# Editing a nanobody against the toxin RelE

The nanobody covers a patch of the bacterial toxin RelE made of a helix bearing charged and hydrophobic side chains, the loop that follows it, and a short basic stretch of strand. All structures and binding outcomes here are computed, not measured.

Target sequence: MYDILGLVKAIRIHRKVTKELEDLELSLKQKLAELLALLAEGENLGMPVSRPMPVVEHGVHELRIKDHTGQFRVFYFTKNADAILVFHLFKKKTQETPAQEIELGKKRLKEMRS

Starting nanobody: QLQLQESGPGLVKPSETLSLTCTVSGGSISNRYYFWGWIRQPPGKGLEWIGHILGFDIDYYEPSLENRVTISVDTSKNQFSLKLSSVTAADTAVYYCARKRLGGDYDHRGQGTLVTVSS

Folding the sequences together gives this model.
Amino acid sequence: MYDILGLVKAIRIHRKVTKELEDLELSLKQKLAELLALLAEGENLGMPVSRPMPVVEHGVHELRIKDHTGQFRVFYFTKNADAILVFHLFKKKTQETPAQEIELGKKRLKEMRS
Amino acid sequence: QLQLQESGPGLVKPSETLSLTCTVSGGSISNRYYFWGWIRQPPGKGLEWIGHILGFDIDYYEPSLENRVTISVDTSKNQFSLKLSSVTAADTAVYYCARKRLGGDYDHRGQGTLVTVSS
């Protein structure tokens, strides 16, 4: 945890997200890797890069990234002492986050903590 | 000491592309902890955020401008640029380049350059 103590946090990625990442363009994965590295160092990214997603759970945020194929959202959780939990990824198709993505995010976050 | 200086044409014809460059001295544009951005102030109005970029490809733009705006980085010259296409009189403004700390607010701004869109 690199918050109060200055330690670097681990990044833990839900297995479904790991599989979904295999299908993404290299350039998008490189952007995600850079942003995750900053999060692991304890940086607060802020808007427009990252926004809070309390509708999923307090301490959940979404990364907002894009490439030539479209815009993507990545849910992550910061309130775990040892790691940043990266638990949901989807391609944005509408301006509002569909309720199905919110509910799947809640399910996946629960799976990572159990 | 960090300095940002805008340069580019002060007059642009309607429907053409506004193009500005910001030269950064006293710091590296490659610093991974800073966004480099553009803001503008139309006559008699407040500041309007245009967009900013981290590195050379992590960019974000004001939604109403997103289809017309591009910010690019030239690390070899320690410069970044703004291109705003299809301009109208509404794009007349003082344009500022600026630096923003990751997770913070803009902490440095150039002196500004007036760009007038006129026939």
């Amino acid at each position: 945890m690199y918050d109060i103590l200055g330690l670097v946090k681990a990044i833990r990625i839900h297995r479904k997200v790991t599989k979904e990442l295999e299908d993404l363009e290299l350039s998008l994965k490189q952007k995600l890797a850079e942003l995750l590295a900053l999060l692991a160092e304890g940086e607060n990214l802020g808007m427009p890069v990252s926004r809070p997603m309390p509708v999923v759970e307090h301490g959940v945020h979404e990364l907002r990234i894009k490439d030539h194929t479209g815009q993507f959202r990545v849910f992550y959780f910061t309130k775990n002492a040892d790691a940043i939990l990266v638990f949901h990824l989807f391609k944005k198709k509408t301006q509002e986050t569909p309720a199905q993505e919110i509910e799947l995010g809640k399910k996946r976050l629960k799976e990572m903590r159990s | 000491q960090l300095q940002l200086q805008e340069s580019g044409p002060g007059l642009v014809k309607p429907s053409e592309t506004l193009s500005l460059t910001c030269t950064v001295s006293g710091g590296s544009i490659s610093n991974r902890y800073y966004f480099w951005g553009w803001i503008r102030q139309p006559p008699g109005k407040g500041l309007e955020w245009i967009g900013h970029i981290l590195g050379f490809d992590i960019d974000y733009y004001e939604p109403s401008l997103e289809n017309r705006v591009t910010i690019s980085v030239d690390t070899s010259k320690n410069q970044f640029s703004l291109k705003l296409s299809s301009v109208t009189a509404a794009d007349t403004a003082v344009y500022y380049c600026a630096r923003k700390r990751l997770g913070g607010d803009y902490d440095h701004r150039g002196q500004g350059t007036l760009v007038t869109v006129s026939s």

Numbering is sequential along each chain, not an antibody scheme. Each candidate edits the current lead, initially the starting nanobody.

## Phenylalanine in place of Leu54, glutamate in place of Leu102

This candidate is flagged as probably far looser than the current lead, and it has no reliable modelled pose. In the lead, CDR2 Leu54 grazes target Leu35 and Leu38, while CDR3 Leu102 rests against target Leu38, Glu43 and Leu45. A carboxylate plausibly suits neither those leucines nor the neighbouring acid.

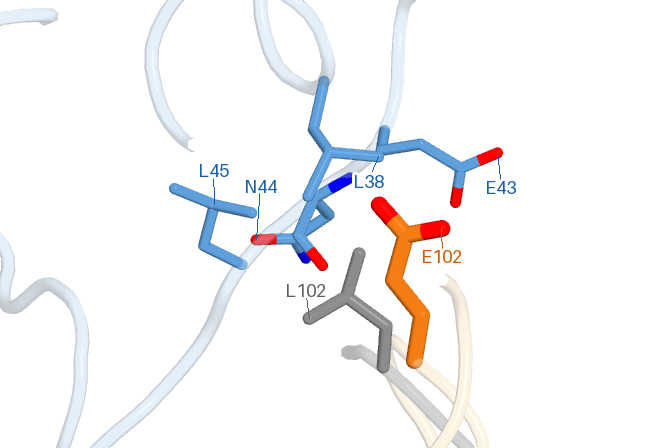
Glutamate (orange) in place of Leu102 (gray), overlaid on the earlier pose, with target Leu38, Glu43 and Leu45 (blue). Here and below, any dashes link polar atoms that lie close in one sampled model; the text follows the consensus of the predictions, so the two can differ.

## Leucine in place of Phe35, glutamate in place of Asp59

With these edits, predicted binding worsens sharply, and the nanobody's placement becomes uncertain. CDR1 Phe35 normally touches target Val49, and CDR2 Asp59 holds target Lys66 by a salt bridge and a backbone hydrogen bond. Both edits conserve chemistry, so shape or reach may matter.

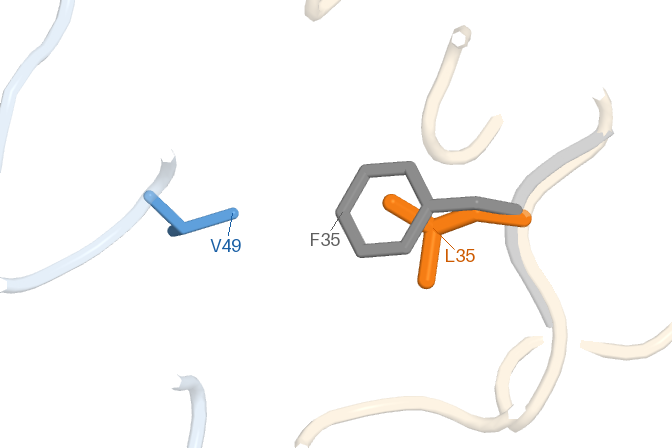
Leucine in place of Phe35, overlaid on the earlier pose, with target Val49.

## Valine in place of Leu54, tyrosine in place of Gly103

The prediction classes this candidate as strongly affinity-reducing, with no trustworthy pose. The lead's Gly103 forms a backbone hydrogen bond with target Asn44. Tyrosine may crowd that loop, though the shortened side chain at binder position 54 could contribute.

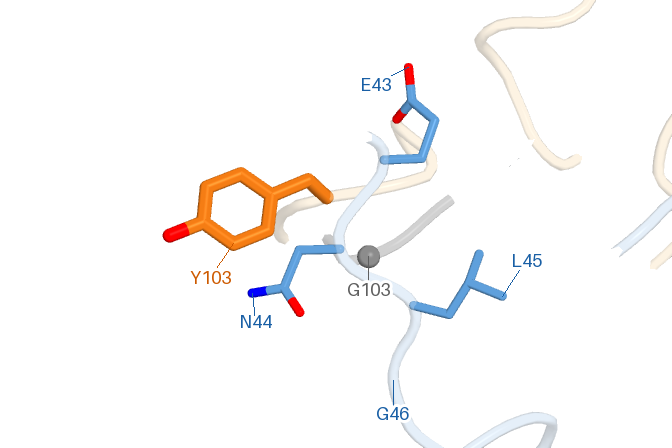
Tyrosine in place of Gly103, with target Glu43 through Gly46.

## Glutamate in place of Arg32, glutamine in place of Arg101

Against the current lead, this variant loses heavily on predicted affinity. In the lead, CDR1 Arg32 pairs with target Glu34 and Glu41, and CDR3 Arg101 with target Glu43. No dependable pose remains, but removing two positive charges and adding a negative one probably works against this acidic surface.

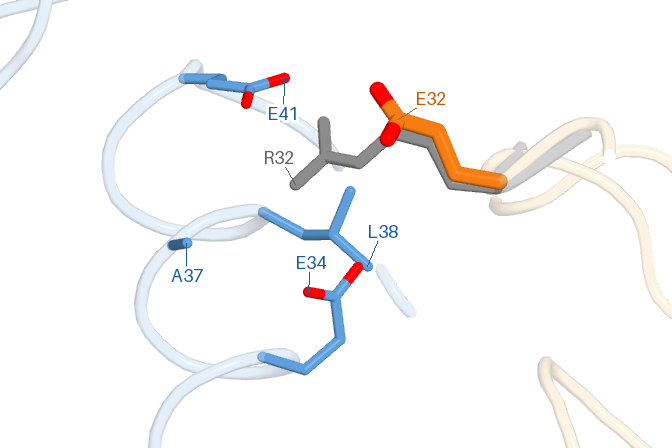
Glutamate in place of Arg32, overlaid on the earlier pose, with target Glu34 and Glu41.

## Valine in place of His52, threonine in place of Gly103

This pair is predicted to bind more tightly and becomes the current lead. CDR2 Val52 touches target Pro48, as histidine does. Thr103 packs against target Asn44, replacing glycine's hydrogen bond, while Arg101 loses its salt bridge to target Glu43. The new packing may help, but neither edit is isolated.

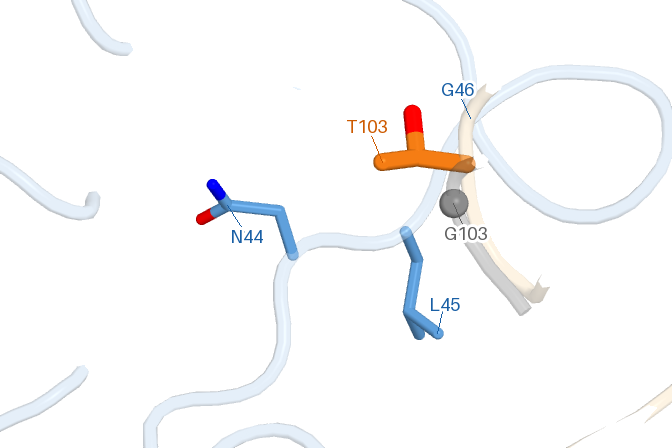
Threonine in place of Gly103, with target Asn44, Leu45 and Gly46.

## Phenylalanine in place of Tyr60, leucine in place of Thr103

Here computed binding falls steeply, leaving no credible pose. CDR2 Tyr60 ordinarily lies against target Pro48, Val49 and Arg64 and hydrogen-bonds to the Arg64 backbone. Losing its hydroxyl could break that bond, and leucine may be too bulky beside target Asn44.

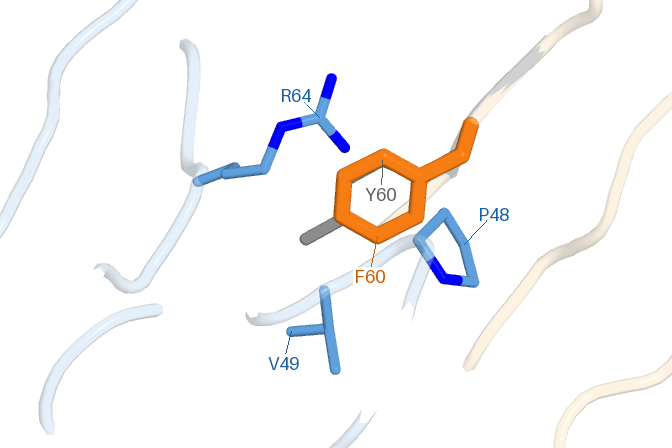
Phenylalanine in place of Tyr60, overlaid on the earlier pose, with target Pro48, Val49 and Arg64.

## Lysine in place of Arg32, tyrosine in place of Ile58

These edits are classed as greatly reducing predicted affinity. Lys32 keeps the charge but loses arginine's contacts with target Leu38 and Glu41. Tyr58 still touches target Lys31, but trades Leu35 packing for a hydrogen bond to Glu34. Binder Tyr33 and Leu102 also lose contacts, suggesting a wider disturbance.

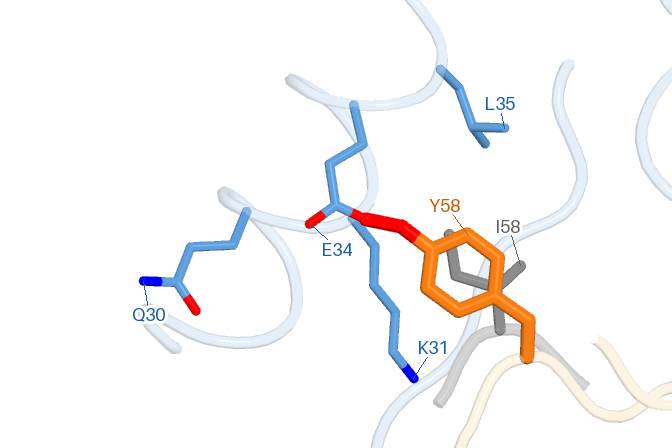
Tyrosine in place of Ile58, with target Lys31, Glu34 and Leu35.

## Tyrosine in place of Asp59, phenylalanine in place of Tyr60

This candidate trails the current lead badly on modelled affinity and cannot be placed reliably. It removes both the charge that pairs with target Lys66 and the hydroxyl that likely bonds to target Arg64, plausibly loosening the hold on the strand.

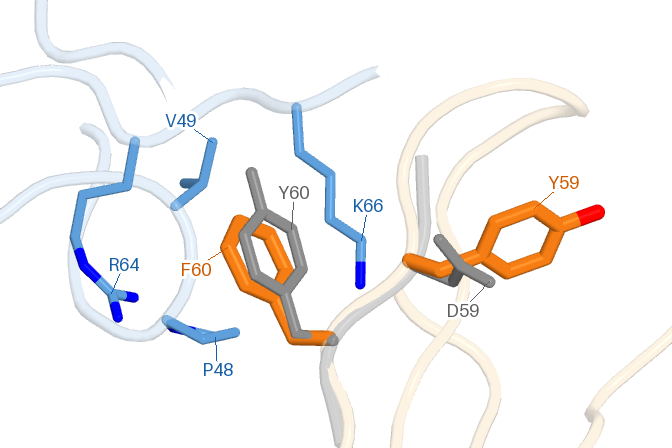
Tyrosine in place of Asp59 and phenylalanine in place of Tyr60, overlaid on the earlier pose, with target Arg64 and Lys66.

## Histidine in place of Val52, isoleucine in place of Leu102

The prediction flags this pair as much looser. His52 keeps the contact with target Pro48. Ile102 reaches target Leu38 and Glu43 but loses Leu45 and the lead's backbone bond to Gly46, perhaps because it branches nearer the backbone. Binder Tyr60 also stops packing against target Arg64.

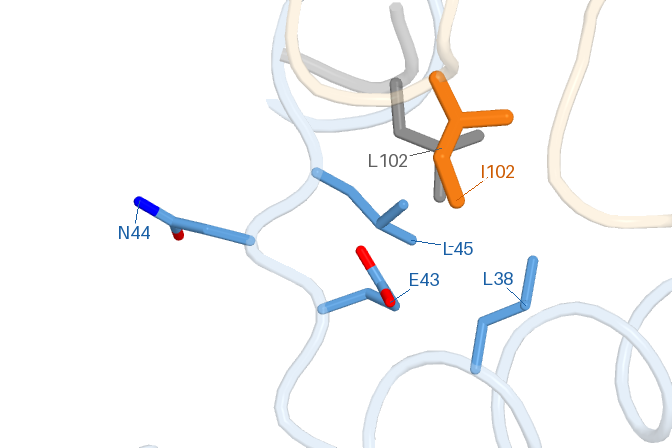
Isoleucine in place of Leu102, with target Leu38, Glu43 and Leu45.

## Isoleucine in place of Gly55, valine in place of Lys100

Predicted binding improves with these edits, and both are carried forward. Neither new residue touches RelE steadily, and lysine's hydrogen bond to the target Met47 backbone disappears. In CDR2, Phe56 gains contact with target Glu34 while Asp57 loses its hold on target Lys31. These contacts do not clearly explain the gain.

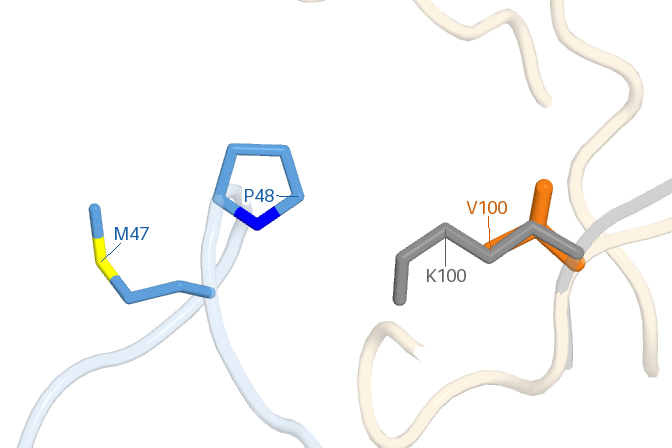
Valine in place of Lys100, with target Met47 and Pro48.

## Phenylalanine in place of Tyr33, glycine in place of Leu102

This candidate's computed classification is strongly affinity-reducing. CDR1 Phe33 touches target Glu41 without tyrosine's hydrogen bond, and Arg32 loses its salt bridge to the same residue. Gly102 keeps the backbone bond to target Gly46 but gives up all of leucine's packing. Either edit could be costly.

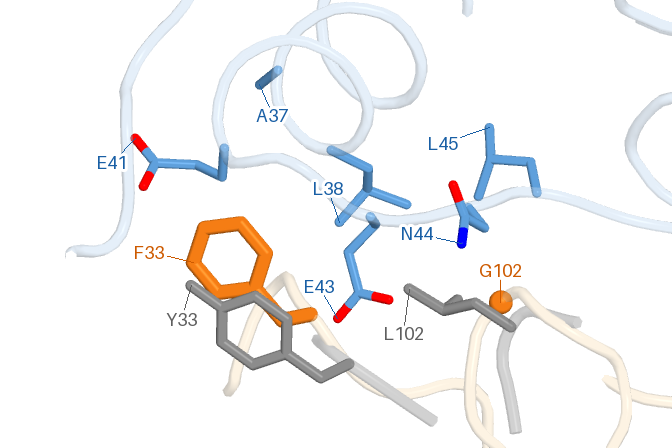
Phenylalanine in place of Tyr33 and glycine in place of Leu102, with target Leu38, Glu41 and Leu45.

## Valine in place of Ile29, histidine in place of Val52

Against the current lead, this variant wins on predicted affinity and takes over. CDR1 position 29 has no steady target contact either way, and the restored His52 meets target Pro48 as valine does. Binder Ile58 gains packing against target Glu34, a small change that leaves the cause unclear.

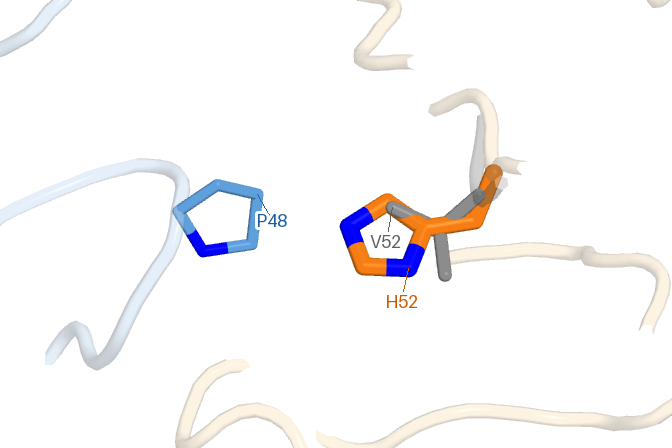
Histidine in place of Val52, with target Pro48.

## Threonine in place of Asp57, glycine in place of Leu102

This candidate is expected to bind far more loosely. Thr57 gains a backbone hydrogen bond to target Lys31, but Gly102 gives up the packing against target Leu38, Glu43 and Leu45, and Arg32 releases target Glu41. The lost contacts probably outweigh the added bond.

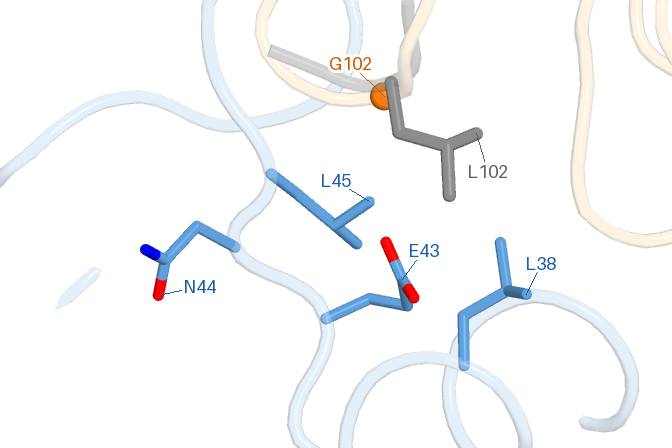
Glycine in place of Leu102, with target Leu38, Glu43 and Leu45.

## Aspartate in place of Tyr61, methionine in place of Gly104

Modelled binding worsens greatly here, and no convincing pose emerges. In the lead, CDR2 Tyr61 only brushes target Lys66, and CDR3 Gly104 only brushes target Met47. Such light contacts do not explain the loss, though altered loop shape might.

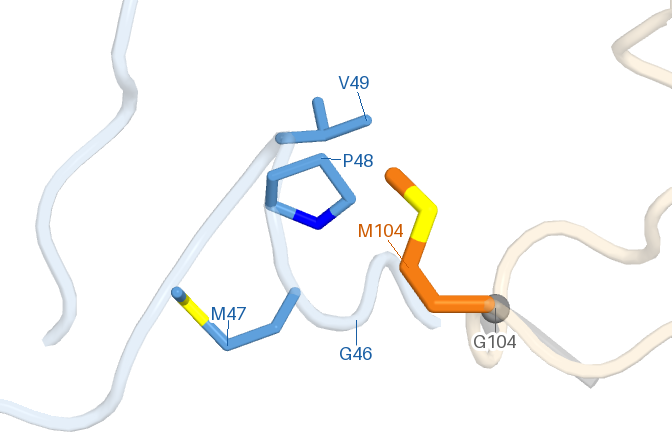
Methionine in place of Gly104, overlaid on the earlier pose, with target Gly46 through Val49.

## Aspartate in place of Ile58, glutamate in place of Tyr61

This pair rates as severely reducing predicted affinity, with the pose unresolved. The lead's Ile58 nestles against target Lys31, Glu34 and Leu35, where aspartate would likely sacrifice hydrophobic packing and repel Glu34. Removing the Tyr61 ring may add to the cost.

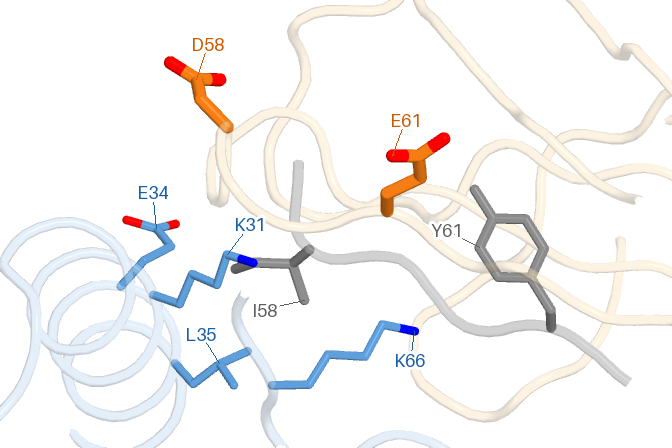
Aspartate in place of Ile58 and glutamate in place of Tyr61, overlaid on the earlier pose, with target Glu34, Leu35 and Lys66.

## Phenylalanine in place of Tyr60, leucine in place of Thr103, on the updated lead

Against the current lead, this pair again loses by a wide predicted margin and lacks a reliable pose. Tyr60's bond to target Arg64 and Thr103's fit against target Asn44 are both at stake, so their effects remain inseparable.

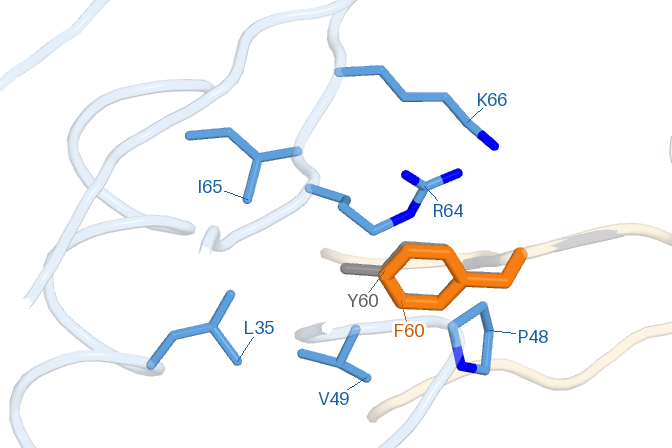
Phenylalanine in place of Tyr60, overlaid on the earlier pose, with target Pro48, Val49 and Arg64.

## Glycine in place of both Leu102 and Thr103

The prediction marks this candidate as far looser. The backbone bond to target Gly46 survives and Arg101 regains its salt bridge to target Glu43, but both edited positions lose their packing. Consecutive glycines may also make CDR3 too flexible.

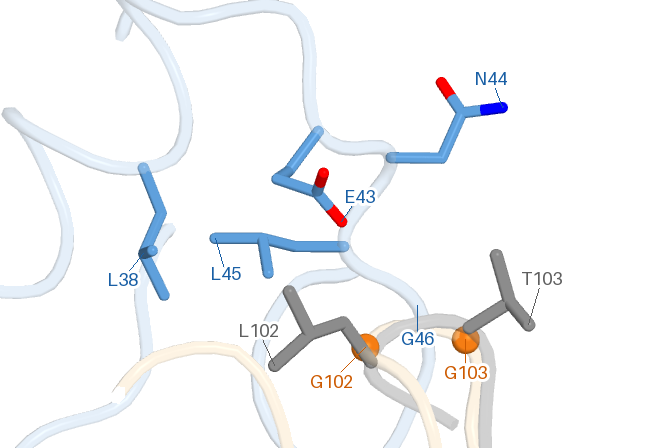
Glycine in place of Leu102 and Thr103, with target Leu38, Asn44 and Leu45.

## What RelE wants from a binder

The best design overall has valine in place of Ile29, isoleucine in place of Gly55, valine in place of Lys100 and threonine in place of Gly103. It is predicted to bind far better than the start, with a confidently modelled interface.

Final nanobody: QLQLQESGPGLVKPSETLSLTCTVSGGSVSNRYYFWGWIRQPPGKGLEWIGHILIFDIDYYEPSLENRVTISVDTSKNQFSLKLSSVTAADTAVYYCARVRLTGDYDHRGQGTLVTVSS

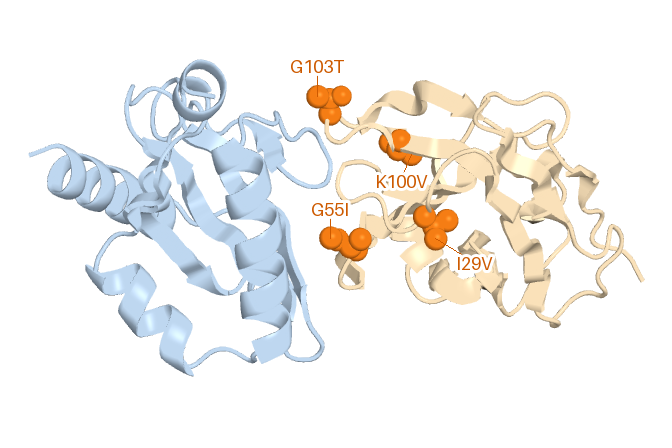
The final complex, with RelE pale blue, the nanobody pale orange and side chains that differ from the start as orange spheres.

Because the edits come in pairs, preferences at single positions are inferences. Along the target helix, the predictions favor binder Arg32 and Tyr33 for polar bonds to the glutamates, with hydrophobic Ile55, Phe56 and Ile58 packed around target Glu34. At the basic strand, they favor binder Asp59 and framework Glu66 pairing with target Lys66, and Tyr60 bonding to the target Arg64 backbone.

Over the target loop, they favor binder rings (Phe35, Trp49, His52 and Tyr60) covering target Pro48 and Val49, a compact Thr103 beside target Asn44, and Leu102 reaching target Leu38 and Leu45. They disfavor acids at binder positions 32, 58 and 102, glycine at 102 and large residues at 103. Even conservative edits at the main contacts deserve caution, since Lys32, Glu59, Phe60 and Ile102 appear only in candidates predicted to bind far worse.